Mutating a minibinder against a Sphingomonas NUDIX hydrolase

The target is a NUDIX hydrolase from Sphingomonas: MTLQSAAIPYRIDEAGEVAVLLVSSRTQGRWILPKGKIGARMMARRSAEREAFEEAGVLGRIGREPVGSYRQPIGGGTDRGEVLVVHAFALRVTDELDVWQEMHQRQRKWFTIKEALRAVRDPEIKKMIRKFRSYLKQSARSEMPSAAD

The starting binder, and first parent, has 81 residues: NKKELEKFFKLFDSFDIDDRQEIRKFLKLFKLLFKALGTTDQKKFLKEFKKKTKKSDKTSKEWFVDYLKSLYKFLLKKKKQ

Predicted complex (target, then binder):
């Protein structure tokens, strides 16, 4: 079992609409989350933050706890039940770089949640985006008391 | 161009990583200076930065500082012709 971490870079506009930033995969051009291997002696959330910086060219505030995890098969060669487990962390974007490490290998694009669910082909990443939507609602819920009481 | 490079050095000398206004000013200037480089120099800079090995527990702001330091060193080399 191989461990990786991903960032879910996001912003919330003035109307409260949530958007996520996706990057294209290097070979197939599919929309994915920025992700990579967790370095030795590196926290998963710091690795996710690094991948967002390098792959998507963003700065932000990374969450302390993951939103969840998703699995991906290890592609190419012989796949004998080997899977990547990817821990995903919410990253609230504060700044976007116009020049970043992988700008020539990857595209990046902002999607609303609905757009992201349509654009992403990988069902595991779709599930993560749905988890992320729920994660944000739970975080906002504590600030909206029930009117029924 | 030479005026924009001088602005970069002045901002770098007074740079405060905890000041969001200074980060944004530096990002704008960085964009202008980087775009003024030819494609070869842009690729060379990104290749040199990519060679760095990161095994420490760094925040996004700390990674940004490393990026700025690398650009500063690269621009000093260009200033020497």
């Amino acid at each position: 079992m191989t461990l990786q971490s991903a960032a879910i870079p996001y912003r919330i506009d003035e109307a409260g609409e949530v958007a996520v930033l996706l990057v294209s995969s290097r070979t197939q051009g599919r929309w994915i989350l920025p992700k990579g291997k967790i370095g030795a002696r590196m926290m998963a959330r710091r690795s996710a933050e690094r991948e967002a910086f390098e792959e998507a060219g963003v700065l932000g505030r990374i969450g302390r706890e993951p939103v969840g995890s998703y699995r991906q098969p290890i592609g190419g060669g012989t796949d004998r039940g080997e899977v990547l487990v990817v821990h995903a962390f919410a990253l609230r974007v504060t700044d976007e770089l116009d020049v970043w490490q992988e700008m020539h290998q990857r595209q990046r694009k902002w999607f609303t949640i609905k757009e992201a669910l349509r654009a992403v082909r990988d069902p595991e990443i779709k599930k993560m985006i749905r988890k992320f939507r729920s994660y944000l609602k739970q975080s906002a819920r504590s600030e909206m008391p029930s009117a029924a009481d | 161009n030479k005026k924009e490079l001088e602005k970069f050095f002045k901002l770098f000398d007074s740079f405060d990583i905890d000041d969001r206004q200074e980060i944004r000013k530096f990002l704008k200037l960085f964009k202008l200076l980087f775009k003024a480089l030819g494609t070869t120099d842009q690729k060379k800079f990104l290749k040199e930065f990519k060679k760095k090995t990161k095994k420490s527990d760094k925040t996004s702001k700390e990674w940004f500082v490393d990026y700025l330091k690398s650009l500063y060193k690269f621009l000093l080399k260009k200033k020497k012709q």

Every complex described here is a computed model, and every binding outcome is a prediction rather than a measurement.

Round 1 introduces Leu46→Met, Lys50→Arg, Ser56→Asn and Asp57→His into the binder, and predicted affinity drops. In the parent, Leu46 on helix 3 rests against target Met103 and hydrogen-bonds through its backbone to target Gln101. Binder Lys50 also touches Gln101, but lies near the like-charged target Arg26, a repulsion arginine would not relieve. The two loop positions only graze the target. The variant cannot be placed reliably, so its contacts are unknown.

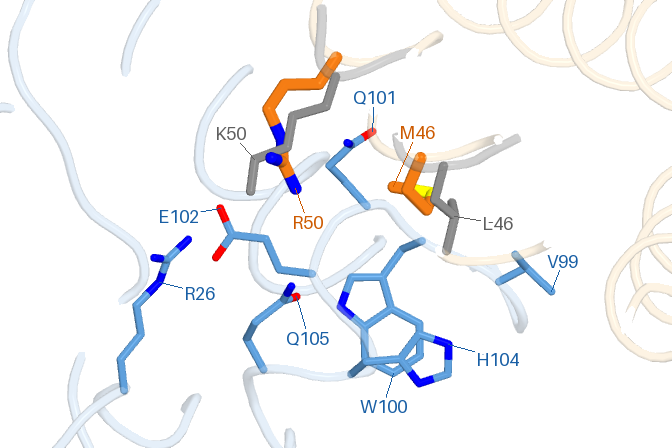
Leu46→Met and Lys50→Arg, overlaid on the parent's pose near target Arg26 and Gln101, with old side chains gray, new ones orange and target residues blue. Dashes in these pictures mark polar contacts in a single prediction; some don't hold up in repeat predictions, and the text doesn't count them.

Round 2 tries Arg20→Glu and Arg24→Leu, and the predicted verdict is worsened binding. Both helix 2 arginines hydrogen-bond to the backbone of target Thr94, and Arg24 forms a salt bridge with target Asp95. No dependable pose emerges, but trading two positive charges for a negative one plausibly suits this acidic stretch poorly.

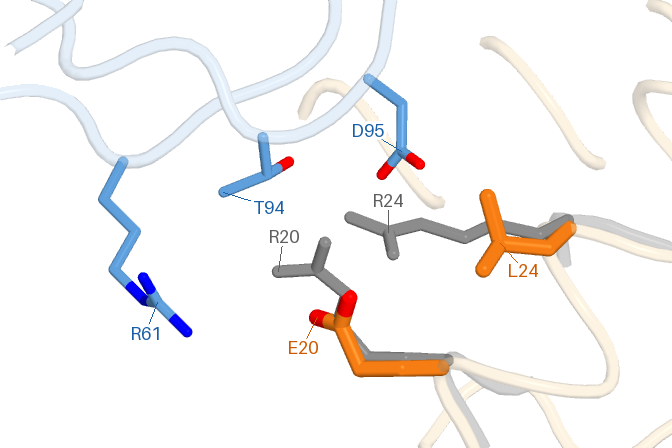
Arg20→Glu and Arg24→Leu, overlaid on the parent's pose beside target Arg61, Thr94 and Asp95.

In round 3, Arg20→Gln and Tyr67→Ile make the modelled interaction weaker than the parent's. Tyr67, on helix 4, lies against target Phe53 and Leu97 and hydrogen-bonds to the backbone of target Val99. Isoleucine has no hydroxyl, and glutamine lacks arginine's charge and reach. With the pose uncertain, either change could be responsible.

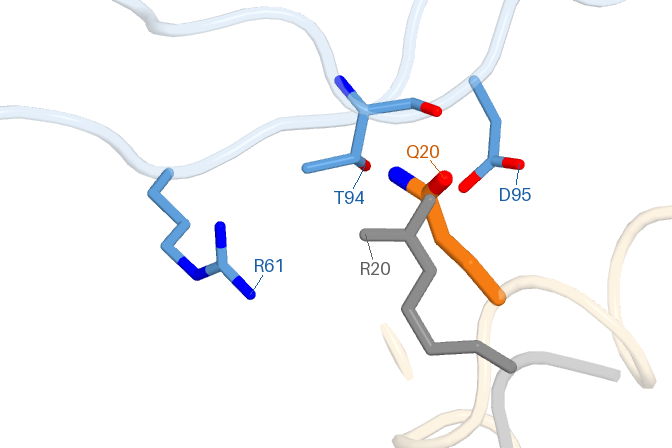
Arg20→Gln, overlaid on the parent's pose near target Thr94 and Asp95.

The round 4 variant, Thr39→Lys with Leu46→Phe, looks like a better binder in the predictions. Phe46 lies against target Trp100 and Gln101, replacing leucine's Met103 contact and backbone hydrogen bond, while binder Ser60 loses its packing against target Glu49. An aromatic ring is a natural partner for tryptophan, and position 39 stays clear of the target, though neither mutation is tested alone. Both are carried forward.

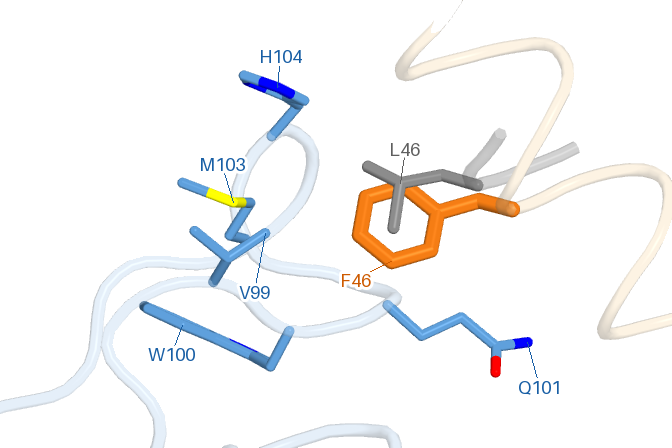
Leu46→Phe among target Val99, Trp100, Gln101 and Met103.

Round 5 combines Arg24→Lys, Phe30→Ala, Lys39→Tyr and Asp57→Ser, and much predicted affinity is lost. In the new parent, Asp57 nestles against target Met42, Met43 and Arg46 and hydrogen-bonds to the Met43 backbone. Serine is shorter and uncharged, and alanine removes the ring that covers target Val99. Lysine could keep the salt bridge to target Asp95, but the model is too uncertain to tell.

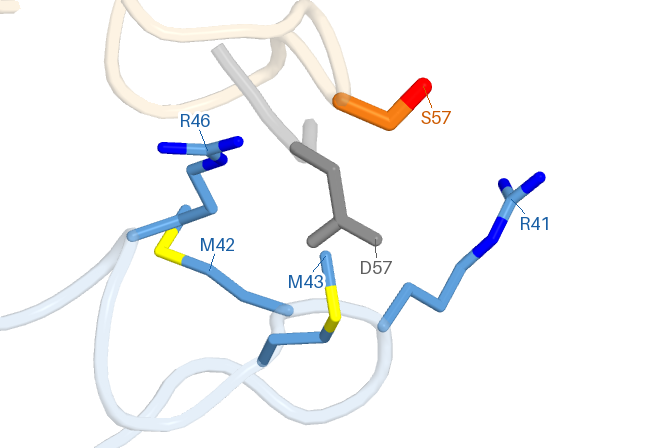
Asp57→Ser, overlaid on the parent's pose by target Met42, Met43 and Arg46.

For round 6, with Arg20→Thr, Leu27→His, Asp57→Tyr and Trp63→Glu, the computed verdict is greatly worsened binding. The original residues all touch the target: Leu27 meets its Asp95 and Leu97, and Trp63 its Arg50 and Phe53. No reliable arrangement is found. Glutamate may be a poor neighbour for Phe53, and threonine cannot keep the salt bridge that Arg20 now makes with Asp95.

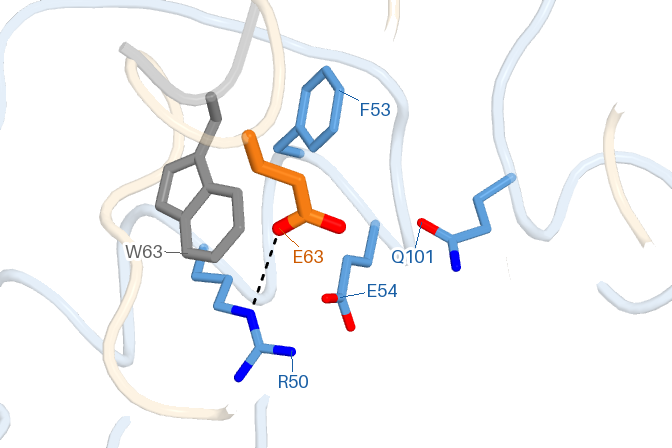
Trp63→Glu with target Arg50, Phe53 and Glu54.

In round 7, Leu27→Pro, Gln42→Leu, Phe46→Met and Lys55→Glu make the predicted interaction much weaker. Proline lacks a backbone NH and may distort helix 2, while methionine gives up the ring beside target Trp100. Binder positions 42 and 55 have little or no target contact in the parent. Without a trustworthy pose, these explanations remain inferences.

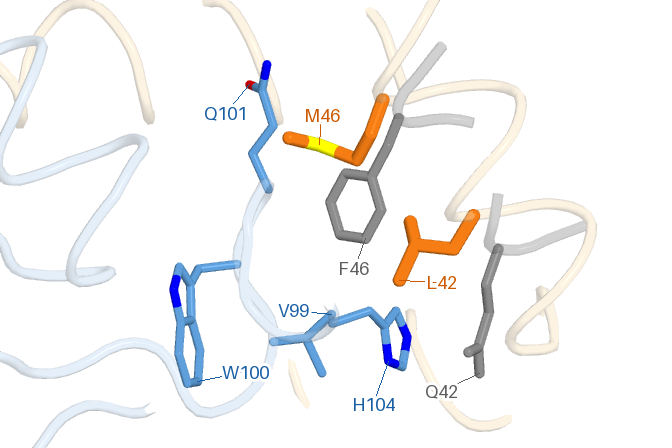
Phe46→Met and Gln42→Leu, overlaid on the parent's pose near target Trp100, Gln101 and His104.

The round 8 variant, Arg20→Lys with Phe64→Ala, is modelled as a worse binder than the parent. Lysine keeps the charge but offers fewer hydrogen-bonding options toward target Thr94 and Asp95. Alanine would probably leave a gap where Phe64 meets target Leu59 and Leu97. The variant's placement is unresolved.

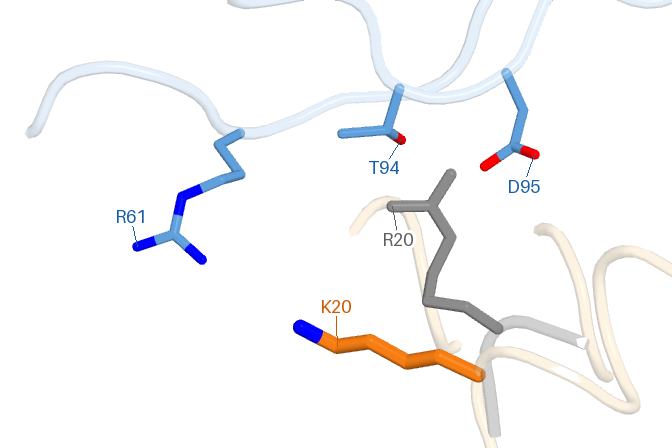
Arg20→Lys with target Arg61, Thr94 and Asp95.

Round 9 brings Arg24→Met, Phe30→Ile, Asp57→Gly and Phe64→Tyr, and expected affinity falls sharply. The model settles on no clear pose. Methionine cannot form a salt bridge with target Asp95, isoleucine offers target Val99 a different shape, glycine strips the loop of a contacting side chain, and tyrosine would bring a hydroxyl toward two target leucines.

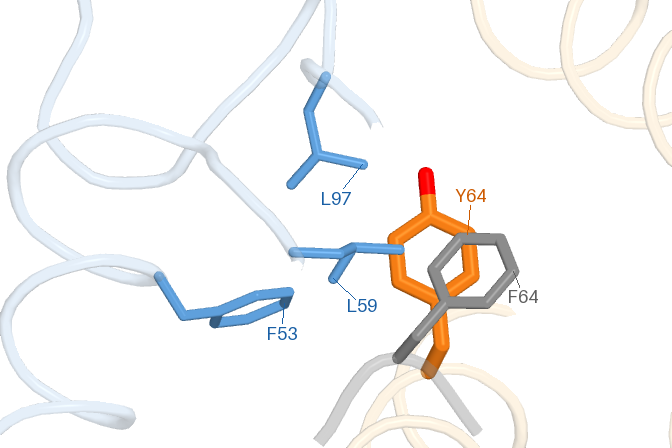
Phe64→Tyr, overlaid on the parent's pose by target Phe53, Leu59 and Leu97.

Round 10 tests Lys31→Met, Phe34→His, Phe46→Met and Trp63→Phe, and the predicted verdict is worsened binding. Met31 loses the salt bridge to target Asp98 and hardly reaches that residue. His34 and Phe63 keep their predecessors' partners, and Met46 adds target Val99. Elsewhere, binder Lys55 gains a salt bridge with target Glu51, but binder Arg20 lets go of target Thr94. The losses along helix 2 may outweigh the gains.

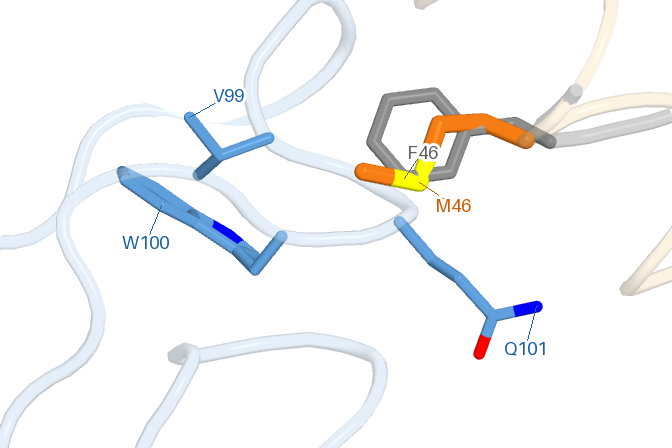
Phe46→Met beside target Val99, Trp100 and Gln101.

In round 11, Leu27→Asn makes the modelled interaction much stronger than the parent's. Leucine simply rested against target Asp95 and Leu97. Asparagine hydrogen-bonds to the backbone of target Glu96 and Asp98 while touching Leu97 and Asp98. Its short amide appears to match exposed backbone groups that leucine could not satisfy. Binder Ile23, Thr53 and Ser60 also gain contacts, and the improvement comes despite binder Lys31 losing its salt bridge to Asp98. This variant becomes the parent.

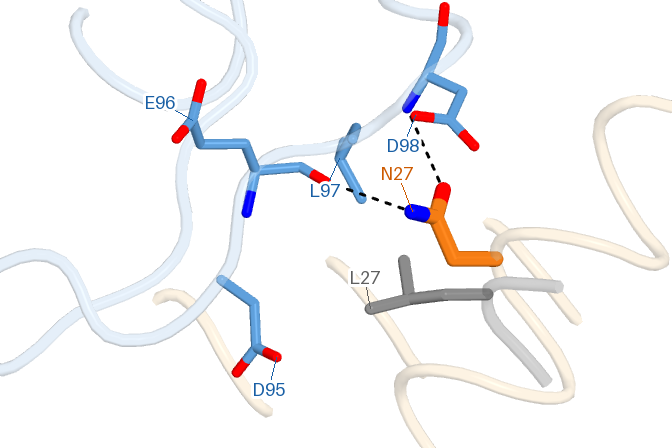
Leu27→Asn alongside target Asp95, Glu96, Leu97 and Asp98.

The round 12 variant, Tyr67→Asp, looks like a worse binder in the predictions. Aspartate still touches target Phe53, but loses target Leu97 and the hydrogen bond to the target's Val99 backbone. Binder Asn27, Lys31 and Phe49 each shed a contact too. A likely cost is placing a charge in nonpolar surroundings.

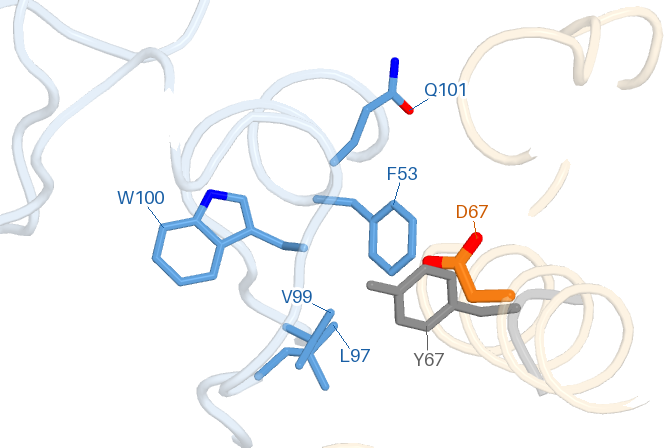
Tyr67→Asp near target Phe53, Leu97 and Val99.

With Asp41→Leu, Trp63→Leu, Tyr67→Leu and Leu71→Phe in round 13, predicted affinity rises. Leu63 touches target Arg50 and Phe53, where this parent's tryptophan reaches only Phe53, and binder Ile23 picks up target Leu59. Leu67 keeps only Phe53, just as aspartate did, which suggests that nonpolar character matters more here than tyrosine's hydrogen bond. Binder positions 41 and 71 make no lasting target contact. No single mutation can be credited, and all four are carried forward.

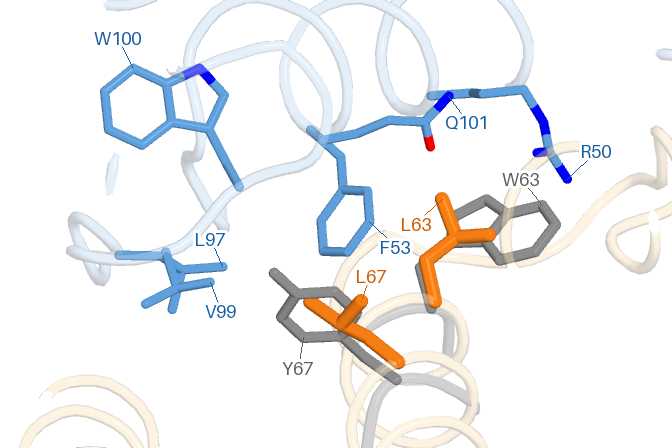
Tyr67→Leu and Trp63→Leu by target Arg50, Phe53 and Leu97.

For round 14, with Asp16→Asn and Lys43→Glu, the computed verdict is greatly worsened binding. Asp16 has no lasting target contact, and Lys43 only brushes target His104, which glutamate does not. Yet the binder shifts, and its Arg20 loses the hydrogen bond to target Thr94 and the salt bridge to target Asp95. Contacts at the mutated sites do not explain the move.

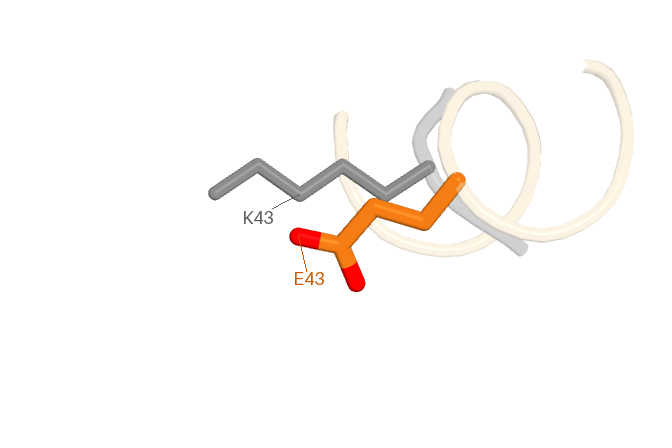
Lys43→Glu, with the parent overlaid on the variant's pose and no target residue near enough to draw.

In round 15, Arg20→Gln, Phe46→Ser, Asp57→Ile and Ser60→Tyr make the predicted interaction much weaker. In the parent, Ser60 hydrogen-bonds to target Glu49 and the backbone of target Gly60, a site that may be too tight for tyrosine. The variant binds in a different pose, with Tyr60 on target Phe53, Trp100 and Gln101, Gln20 on target Leu59, and Ile57 on target Arg26. Ser46 is out of contact.

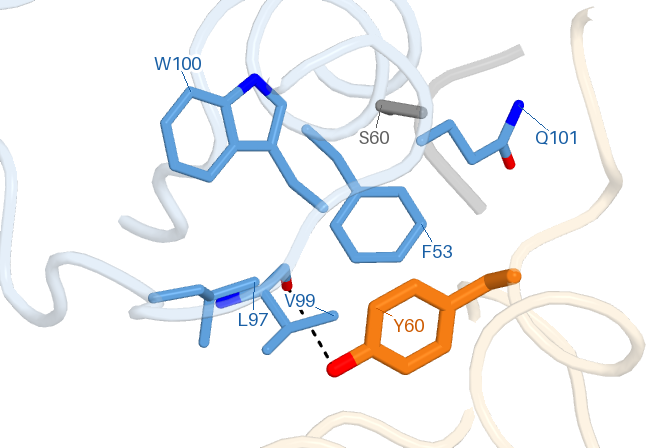
Ser60→Tyr near target Phe53, Trp100 and Gln101, with the parent overlaid on the variant's pose.

The round 16 variant, Gln42→Tyr, Phe46→Asn, Lys54→Trp and Ser56→Asp, is modelled as a far worse binder. The parent's Gln42 hydrogen-bonds to target His104, and its Phe46 covers target Val99, Trp100 and Gln101, while the two loop residues contribute little contact. A small polar asparagine probably cannot replace that ring, though no credible pose is available to check.

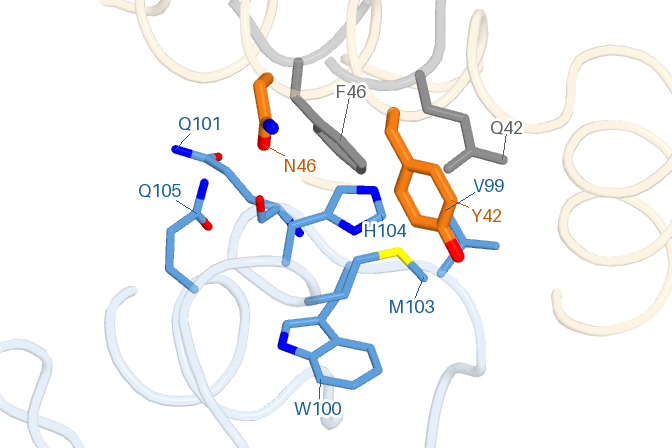
Phe46→Asn and Gln42→Tyr, overlaid on the parent's pose near target Trp100, Gln101 and His104.

Round 17 introduces Phe30→Leu, Phe46→Ala, Lys54→Leu and Asp57→Leu, and much predicted affinity is lost. Leu30 still meets target Val99, but Ala46 only skims target Gln101, Leu54 target Arg50, and Leu57 target Arg41 and Met42. The hydrogen bond to the target's Met43 backbone disappears, the pose shifts, and binder Ser60 loses several contacts. Loosening two separate anchors may let the binder slide.

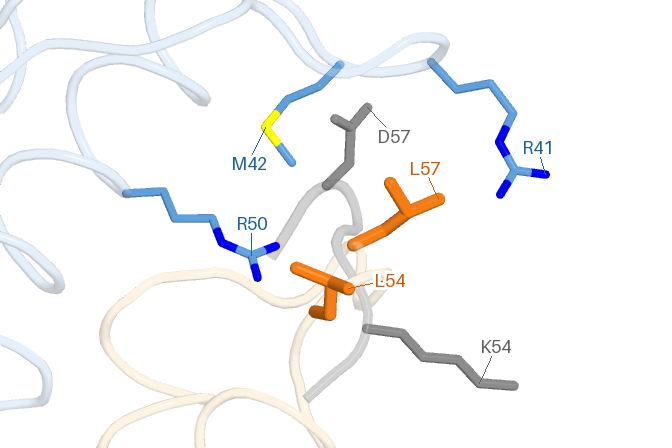
Asp57→Leu and Lys54→Leu near target Arg41, Met42 and Arg50, with the parent overlaid on the variant's pose.

The best design comes from round 13 and carries Leu27→Asn, Thr39→Lys, Asp41→Leu, Leu46→Phe, Trp63→Leu, Tyr67→Leu and Leu71→Phe. Its interface is modelled with confidence, and it is predicted to bind far better than the starting binder: NKKELEKFFKLFDSFDIDDRQEIRKFNKLFKLLFKALGKTLQKKFFKEFKKKTKKSDKTSKELFVDLLKSFYKFLLKKKKQ

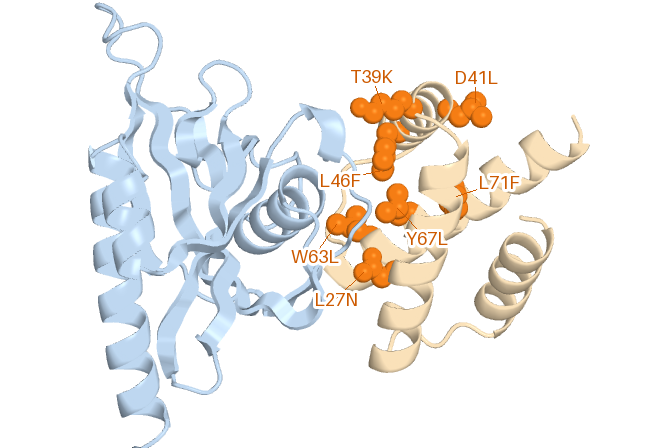
The whole final complex, with the target pale blue, the binder pale orange and side chains changed from the start as orange spheres.

The predictions favor polar partners along the target's Thr94 to Asp98 stretch. The clearest case is asparagine at binder position 27, bonding to exposed backbone, with Arg20 alongside for target Thr94 and Asp95. Elsewhere they favor nonpolar cover: binder Phe30, Phe34 and Phe46 around target Val99, with Phe46 also on Trp100, and binder Leu63, Phe64 and Leu67 around target Phe53. Small hydrogen-bonding residues suit the remaining anchors, binder Asp57 at target Met43 and binder Ser60 at target Glu49 and Gly60.

The predictions argue against aspartate at binder position 67. They also disfavor replacing the binder's Arg20 or Asp57, shrinking its Phe46 or Phe64, enlarging its Ser60 and putting proline in helix 2, although those lessons rest on combined mutations and are less certain.